# Designing a minibinder against a bacterial PTS EIIA domain

An arginine on one of the target's helices stands out at this site, because the starting binder meets it with both acidic and hydrophobic side chains. The target is a bacterial PTS EIIA type-2 domain-containing protein, possibly just one domain of it, and the minibinder has 65 residues. Every structure and outcome here is a computed prediction, and none comes from an assay.

Target sequence: MFLSDYIAEDTIALELRGEDKKSIIEKMAQILTDAKKINNKDVFIEGIQKREEIESTAIGNGIAIPHTRGDFCDRIAVCLGRINKGVNFNALDGKPVYIIFMIAAPTTAQKEYLQLIAKVARFLRAENNRKRILMAGNKEEIIQVIKDFDAKFPGRESVKTKDGRVIHKEM

Starting binder: MDEDEIDEEFLQSDVRTLRVLHREDPDLARAFFQEIEGDEPDMGRELLRRFRRELAREARRRRRR

Folding the sequences together gives this model.
């Protein structure tokens, strides 16, 4: 699974602005709607909000991974948002969020959905990847960060890299 | 940041990541943990200890409801 297969320029926002968590979720859902990735924005937003109310996906390090499944899309879609000034996303560490990967999935894609959530978490865990996203001057640079990650971590299965390393990616 | 304390904020972020993944599928959380343990054994040991403690705390809260 390549993370870059889920990200395109029309689903990246370099400069999201919003006063609160709700407005950011609404804007990111609108981006997915405008890119024709989801077909029922209100149901998707409700699903995200219900998931976030159980336990925030703002896991620290300025990132959040809001996600839900439902009947608002036929294929998994991702919106990447950068919030340069930060937003209160009810992070568990009490700090602002600057990078959000929002995931929409059909109910029929459970395995792919789970694999994608784990891959996004792995990608955002790396400080260098977060720094490169925050410093990016355009969407192509963000896509390149993701492609560089995919080149280092190409799949779920344990494989030898071109340099002979065994990758321990079982996600 | 205190290097001797293994960056507490980074460790807590990993614990929260495991909780997010575990809510979706316990096998997913296990796979994510095994990757960290393979690359960073000392972090992996402390992460496992803290994650198990979080699960036990959550189980106690559920029993009181």
């Amino acid at each position: 699974m390549f993370l870059s297969d889920y990200i395109a320029e029309d689903t990246i926002a370099l400069e999201l602005r919003g006063e609160d968590k709700k407005s950011i979720i609404e804007k990111m859902a609108q981006i997915l709607t405008d890119a024709k990735k989801i077909n029922n924005k209100d149901v998707f937003i409700e699903g995200i909000q219900k998931r976030e109310e159980i336990e925030s996906t703002a896991i620290g390090n300025g990132i959040a991974i809001p996600h839900t499944r439902g009947d608002f899309c036929d294929r998994i879609a991702v919106c990447l948002g950068r919030i340069n000034k930060g937003v209160n996303f009810n992070a568990l560490d009490g700090k602002p969020v600057y990078i959000i990967f929002m995931i929409a999935a059909p109910t029929t894609a459970q395995k792919e959905y789970l694999q994608l959530i784990a891959k996004v978490a792995r990608f955002l865990r790396a400080e260098n990847n977060r720094k490169r996203i925050l410093m990016a001057g355009n969407k192509e640079e963000i896509i390149q960060v993701i492609k560089d990650f995919d080149a280092k971590f190409p799949g779920r299965e344990s494989v030898k890299t071109k340099d002979g390393r065994v990758i321990h990616k079982e996600m | 940041m205190d290097e001797d304390e293994i960056d507490e904020e980074f460790l807590q972020s990993d614990v929260r990541t495991l909780r997010v993944l575990h809510r979706e599928d316990p096998d997913l959380a296990r796979a994510f943990f095994q990757e960290i343990e393979g690359d960073e054994p000392d972090m992996g040991r402390e992460l496992l200890r803290r994650f198990r403690r979080e699960l036990a705390r959550e189980a106690r809260r559920r029993r009181r409801r």

That arginine is target Arg125. The binder's first helix reaches from it to target Ile59, Glu55, Arg51 and His67, while its second helix runs along target Leu114, Ala118, Ala121 and Arg122. Each candidate is built from the current lead and compared with it.

## p.Leu21Phe and p.Glu58Asp

If p.Leu21Phe and p.Glu58Asp are engineered into this binder, the target is predicted to find it a far tighter partner. On the first helix, binder Leu21 touches target Ile117 and Ala118, whereas Phe21 lies against Ile117 and Ala121. An aromatic ring plausibly fills this hydrophobic patch better. Binder position 58, on the third helix, has no lasting target contact either way.

The binder also repositions. Its Val20 meets target Glu55 and Ile59, its Arg16 replaces Ser13 in hydrogen bonding to the target Ile59 backbone, and its Glu9 loses a salt bridge to target Lys95. Phe21 is the likelier cause of the gain, though it is not tested alone. Both changes carry forward as the current lead.

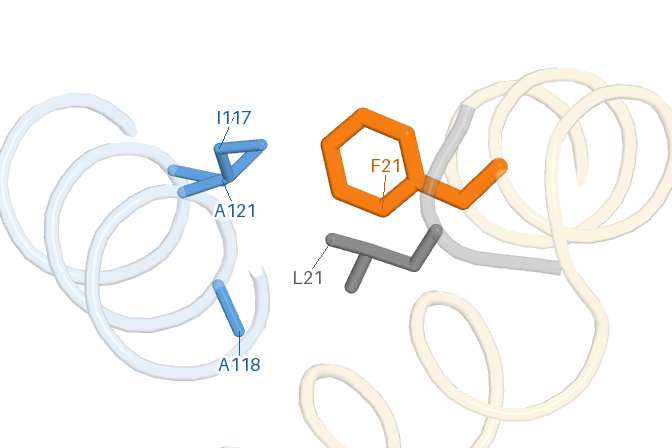
Binder p.Leu21Phe beside target Ile117, Ala118 and Ala121, with the old side chain gray, the new one orange and target residues blue. These views use one predicted model apiece and draw its polar contacts as dashes; only those that persist from model to model count as bonds in the text.

## p.Arg23Ser and p.Asp25Trp

Judged against the current lead, the p.Arg23Ser and p.Asp25Trp candidate has a far looser predicted hold. Binder Arg23 forms a salt bridge with target Glu55 and hydrogen bonds to the target Ile54 backbone, while serine only grazes Glu55. In the adjoining binder loop, Asp25 hydrogen bonds to target Gln110, but tryptophan merely brushes target Arg51. Lost polar contacts and poorly used bulk could both contribute.

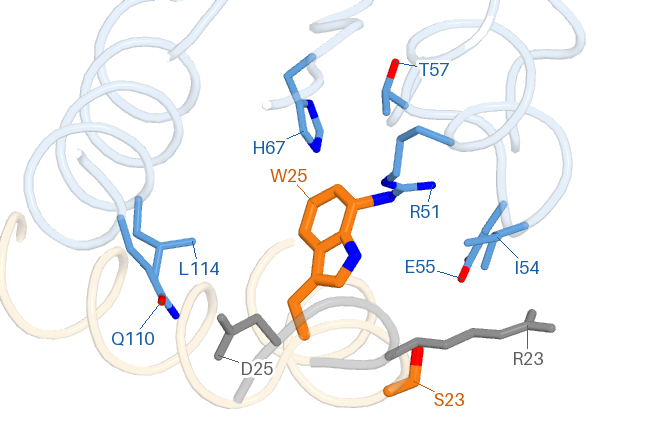
Binder p.Arg23Ser and p.Asp25Trp near target Arg51, Ile54, Glu55 and Gln110.

## p.Phe21Trp and p.Phe32Trp

With p.Phe21Trp and p.Phe32Trp in place, the binder is expected to bind more loosely. Binder Trp21 keeps target Ile117 and Ala121 and reaches Ile65 and His67 too. On the second helix, Trp32 adds target Ala118 to the Ala121 contact. The added contacts do not explain the decline, but the larger rings may fit awkwardly together.

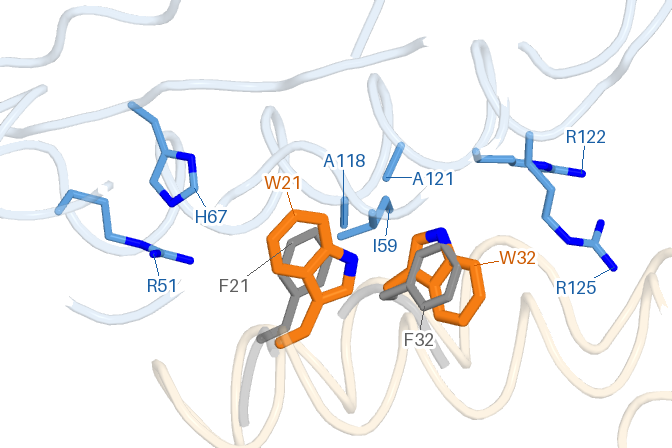
Binder p.Phe21Trp and p.Phe32Trp among target His67, Ala118 and Ala121.

## p.Arg23Glu and p.Glu24Tyr

Introduce p.Arg23Glu and p.Glu24Tyr, and the target is predicted to find a far looser partner. Binder Glu23 puts a negative charge beside target Glu55, where arginine offers a positive one. Binder Tyr24 hydrogen bonds to target Arg51 and His67 but cannot reproduce glutamate's salt bridge to Arg51. The binder moves, and its Phe21 leaves target Ile117. Spoiled charge matching is a reasonable explanation, though neither change is isolated.

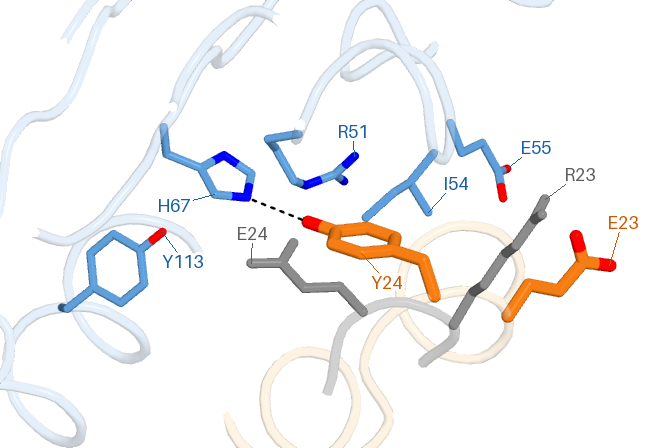
Binder p.Arg23Glu and p.Glu24Tyr facing target Arg51, Glu55 and His67.

## p.Ser13Gly

Against the current lead, the modelled hold of p.Ser13Gly is neither firmer nor looser. Binder Ser13, on the first helix, only skims target Asn61, and glycine makes no consistent contact. The serine apparently contributes little here, and the lead stands.

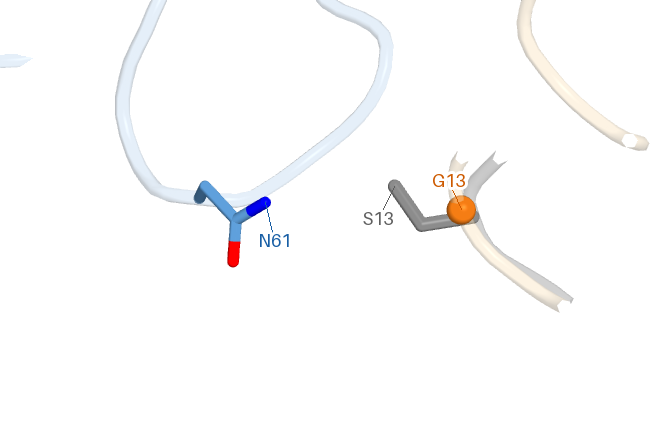
Binder p.Ser13Gly next to target Asn61.

## p.Ile36Met

Once p.Ile36Met is introduced, predicted binding is looser. Binder Ile36, on the second helix, rests against target Arg125, whose side chain offers a nonpolar stem beneath its charged tip. Methionine keeps that contact and adds target Arg122, so the contacts alone do not explain the loss. Its greater flexibility may cost more on binding.

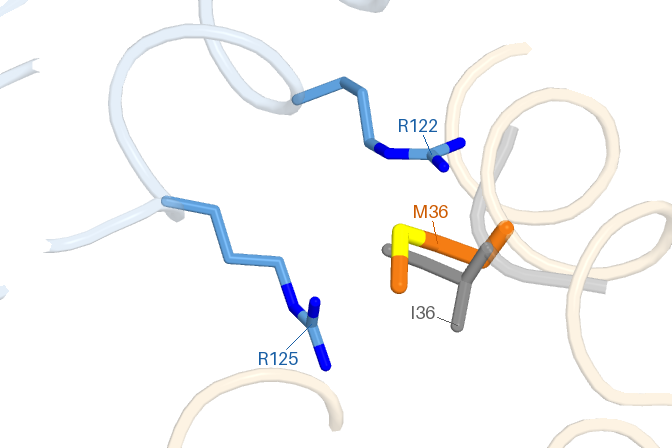
Binder p.Ile36Met beside target Arg122 and Arg125.

## p.Asp39Trp

With p.Asp39Trp engineered in, the target is expected to find the binder a looser partner. At the end of the binder's second helix, Asp39 forms a salt bridge with target Arg122 and touches Phe153. Tryptophan keeps Phe153 and reaches target Met171 but gives up Arg122, which pairs with binder Glu40 instead. Binder Glu35 also loses its salt bridge to target Lys119. The bulky ring may be disturbing this charged neighborhood.

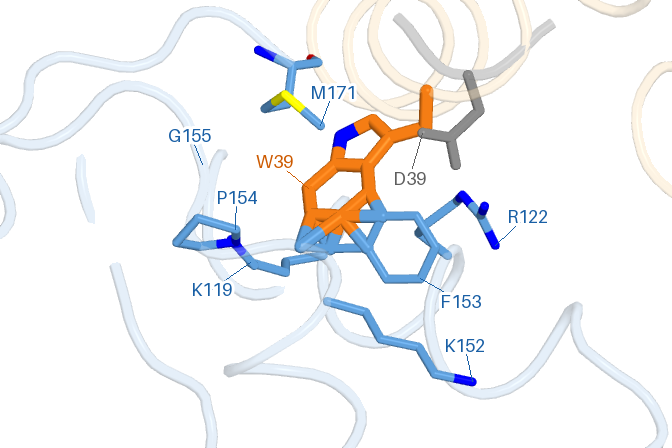
Binder p.Asp39Trp near target Lys119, Arg122, Phe153 and Met171.

## p.Glu24Asn

Compared with the current lead, p.Glu24Asn has a looser computed hold. Binder Glu24 makes a salt bridge with target Arg51 and a hydrogen bond with His67. Asparagine, shorter and neutral, touches target Arg51 and Ile54 but makes neither bond, and binder Asp25 loses its hydrogen bond to target Gln110. This single change suggests that glutamate's charge and reach matter, consistent with the tyrosine candidate.

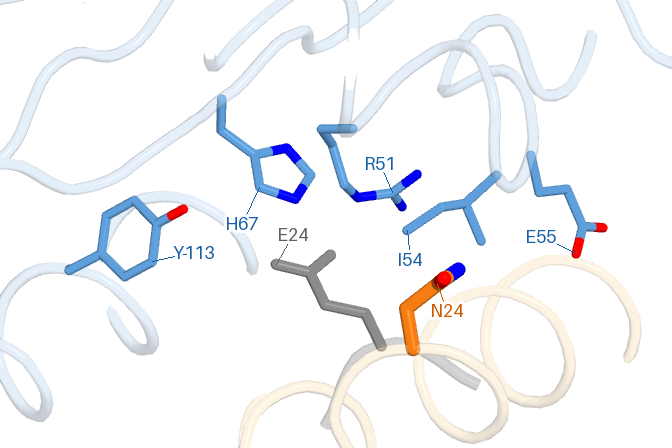
Binder p.Glu24Asn near target Arg51, Ile54 and His67.

## p.Val20Gly

With p.Val20Gly, the binder is predicted to bind more loosely. Binder Val20 nestles against target Glu55 and Ile59, while glycine leaves only a faint contact with Glu55. Farther away, binder Asp39 loses target Phe153. Glycine both removes nonpolar surface and tends to destabilize helices, and either effect could be responsible.

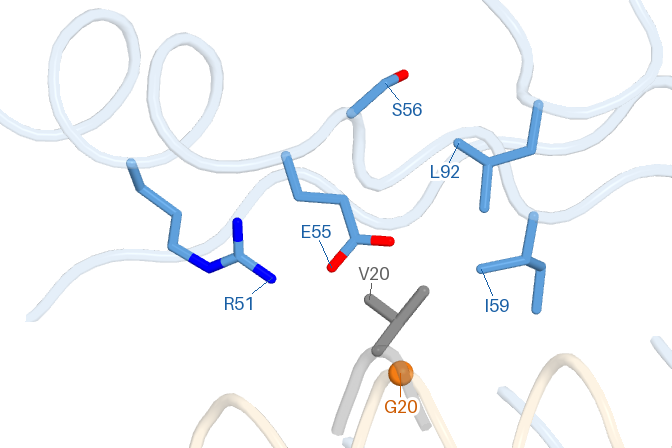
Binder p.Val20Gly beside target Glu55, Ile59 and Leu92.

## p.Arg19His and p.Glu35Leu

If p.Arg19His and p.Glu35Leu go in together, the target is predicted to find a far looser partner. In the lead, binder Arg19 pairs with target Glu55, and binder Glu35 pairs with target Lys119 while touching Ala118 and Arg122. The changes remove a matching charge from each interface helix. The candidate cannot be placed reliably on the target, so its contacts are unknown and the blame cannot be divided.

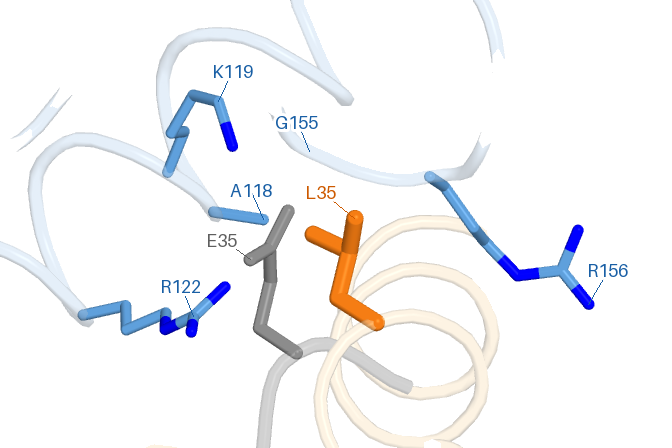
Binder p.Glu35Leu, overlaid on the earlier design's pose, near target Ala118, Lys119 and Arg122.

## p.Asp14Tyr

Judged against the current lead, p.Asp14Tyr has a far looser predicted hold. Binder Asp14, on the first helix, sits against target Arg125 and forms a salt bridge with it. With tyrosine, no trustworthy binding arrangement emerges. This position probably needs a compact acid, although lost charge and added bulk cannot be told apart.

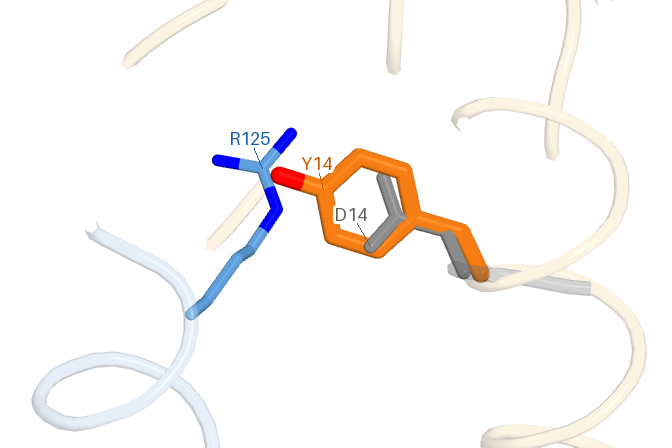
Binder p.Asp14Tyr, overlaid on the earlier design's pose, beside target Arg125.

## p.Phe32Ile and p.Glu40Met

Once p.Phe32Ile and p.Glu40Met are introduced, the binder is expected to bind more loosely. Binder position 32 trades target Ala121 for Ala118. In the loop after the second helix, Met40 only brushes target Arg125, where glutamate makes a salt bridge. Binder Phe21 also swings from target Ile117 and Ala121 toward Ile59 and His67. The rearranged hydrophobic center, the missing charge or both may be at fault.

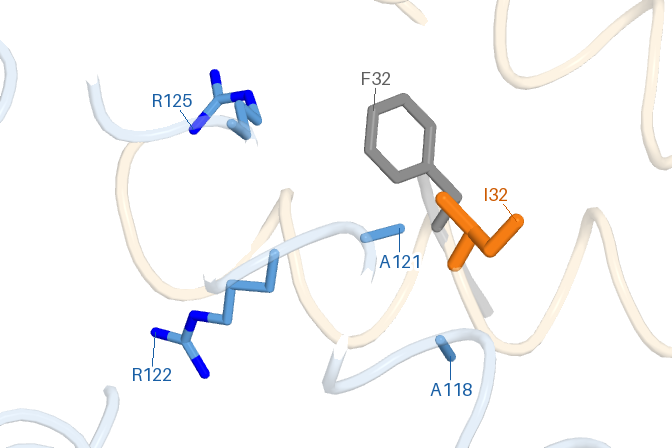
Binder p.Phe32Ile near target Ala118, Ala121 and Arg125.

## p.Glu35Gln and p.Asp39Val

Given p.Glu35Gln and p.Asp39Val, the target is predicted to find an essentially unchanged partner. The binder's salt bridges to target Lys119 and Arg122 disappear, yet Gln35 still touches target Ala118, Lys119 and Arg122, and Val39 still touches Arg122 and Phe153. Fit seems to matter more than charge here, so lost salt bridges alone are unlikely to explain the Trp39 result. The lead stays.

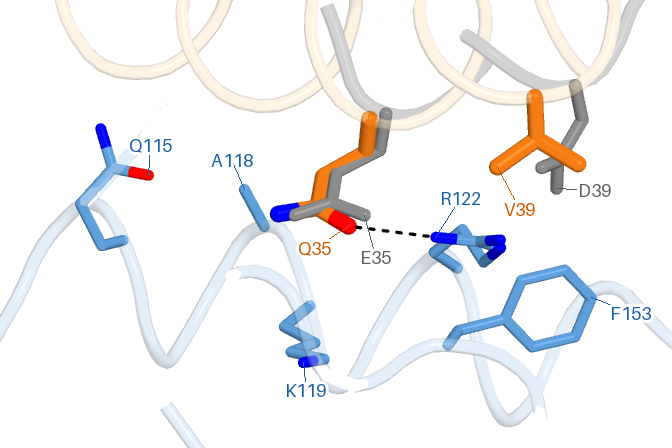
Binder p.Glu35Gln and p.Asp39Val against target Ala118, Lys119, Arg122 and Phe153.

## p.Val20Ala and p.Asp39Gln

Beside the current lead, the p.Val20Ala and p.Asp39Gln candidate has about the same modelled hold. Binder Ala20 lightly touches target Glu55 and Leu92, and Gln39 keeps target Phe153 without the Arg122 salt bridge. The binder resettles, losing its Arg16 hydrogen bond to target Ile59. Since alanine is tolerated in this pair, glycine's penalty may owe more to helix flexibility than to lost contact. Neither change is kept.

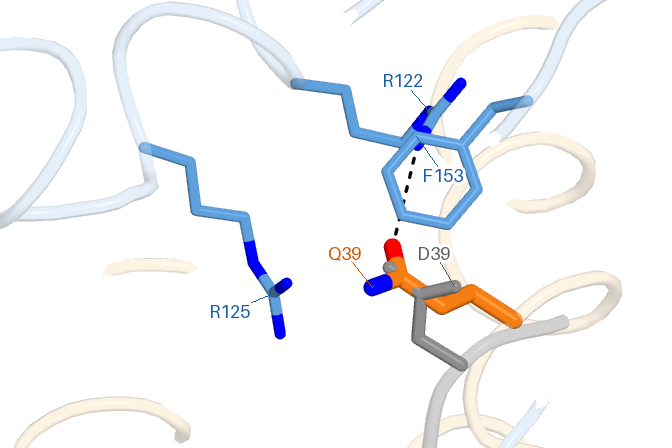
Binder p.Asp39Gln near target Arg122, Arg125 and Phe153.

## p.Phe10Glu

With p.Phe10Glu, the binder is predicted to bind more tightly. Binder position 10, early in the first helix, only grazes target Arg125 with either side chain, and binder Arg23 loses its side-chain packing with target Ile54. The contacts do not explain the gain. An acid may suit the nearby positive charge better than an underused hydrophobic ring, though no salt bridge appears. This candidate becomes the current lead.

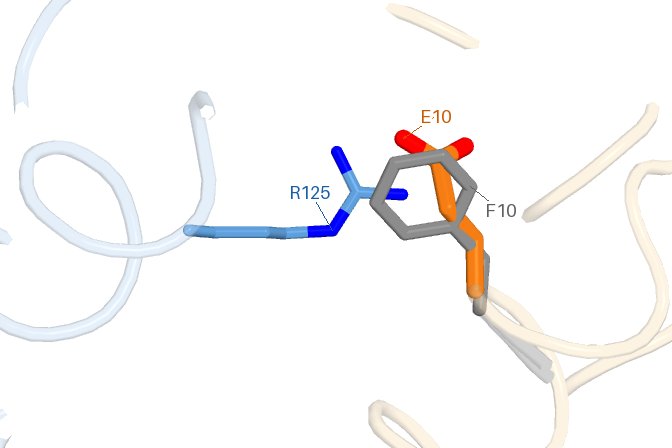
Binder p.Phe10Glu beside target Arg125.

## p.Phe32Tyr and p.Gly38Lys

Against the current lead, the predicted hold with p.Phe32Tyr and p.Gly38Lys is neither firmer nor looser. Binder Tyr32 retains phenylalanine's contact with target Ala121. Also on the second helix, Gly38 skims target Arg156, whereas Lys38 comes near the like charge of target Lys119. Both changes appear tolerated, unless their effects cancel, and neither is kept.

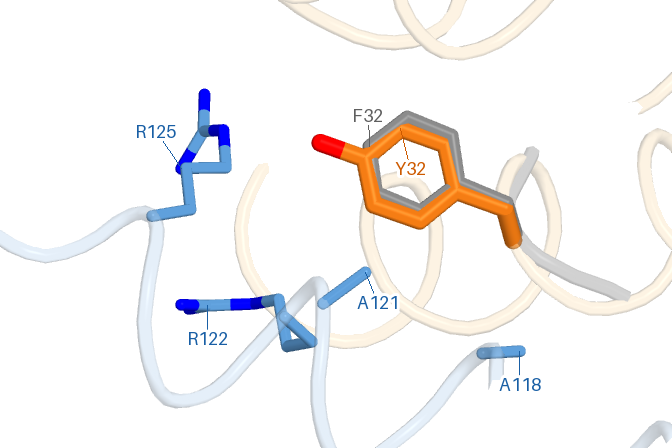
Binder p.Phe32Tyr near target Ala118, Ala121 and Arg122.

## p.Ile6Leu and p.Arg23Ala

With p.Ile6Leu and p.Arg23Ala, the binder is expected to bind much as before. Binder position 6, in a loop, stays clear of the target either way. Binder Ala23 gives up the salt bridge to target Glu55 and just brushes it and Ile54. That bridge looks dispensable in this lead, hinting that the earlier losses involving position 23 arise from the accompanying changes or from glutamate's repulsion. The lead is unchanged.

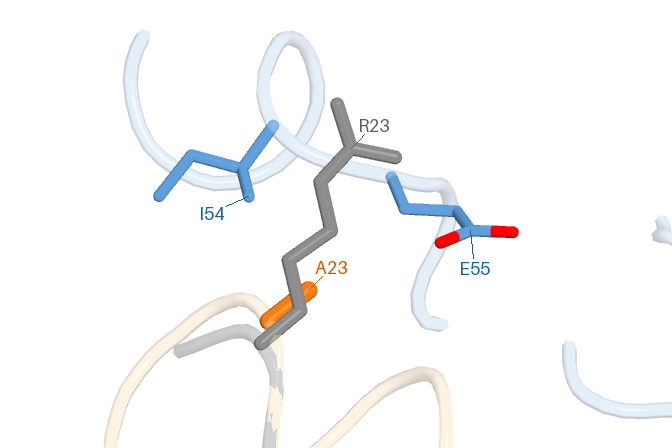
Binder p.Arg23Ala beside target Ile54 and Glu55.

## The final design and what the target wants

The best design overall carries p.Phe10Glu, p.Leu21Phe and p.Glu58Asp. It is predicted to bind far better than the start, with a confidently modelled interface.

Final binder: MDEDEIDEEELQSDVRTLRVFHREDPDLARAFFQEIEGDEPDMGRELLRRFRRELARDARRRRRR

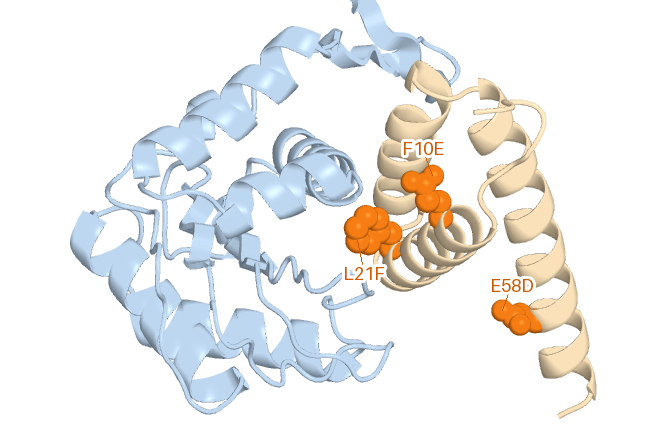
The final complex, with the target pale blue, the binder pale orange and side chains that differ from the start as orange spheres.

The predictions favor a hydrophobic center flanked by well-placed acids. At the center, they favor binder Phe21 against target Ile117 and Ala121, with phenylalanine or tyrosine at binder position 32, although these positions are only ever changed in pairs. The clearest polar preferences are binder Asp14 for target Arg125 and binder Glu24 for target Arg51 and His67. Around target Arg125, they also favor isoleucine over methionine at binder position 36 and glutamate over phenylalanine at position 10. Binder Arg19 and Glu40 are prudent to keep, though neither is tested alone.

Binder positions 23, 35 and 39 can lose their salt bridges at little predicted cost, given alanine, glutamine and valine respectively. The predictions argue against glycine at binder position 20, tyrosine at 14 and tryptophan at 39. On the weaker evidence of paired changes, they also discourage an acid at binder position 23 and tryptophan at 21, 25 or 32.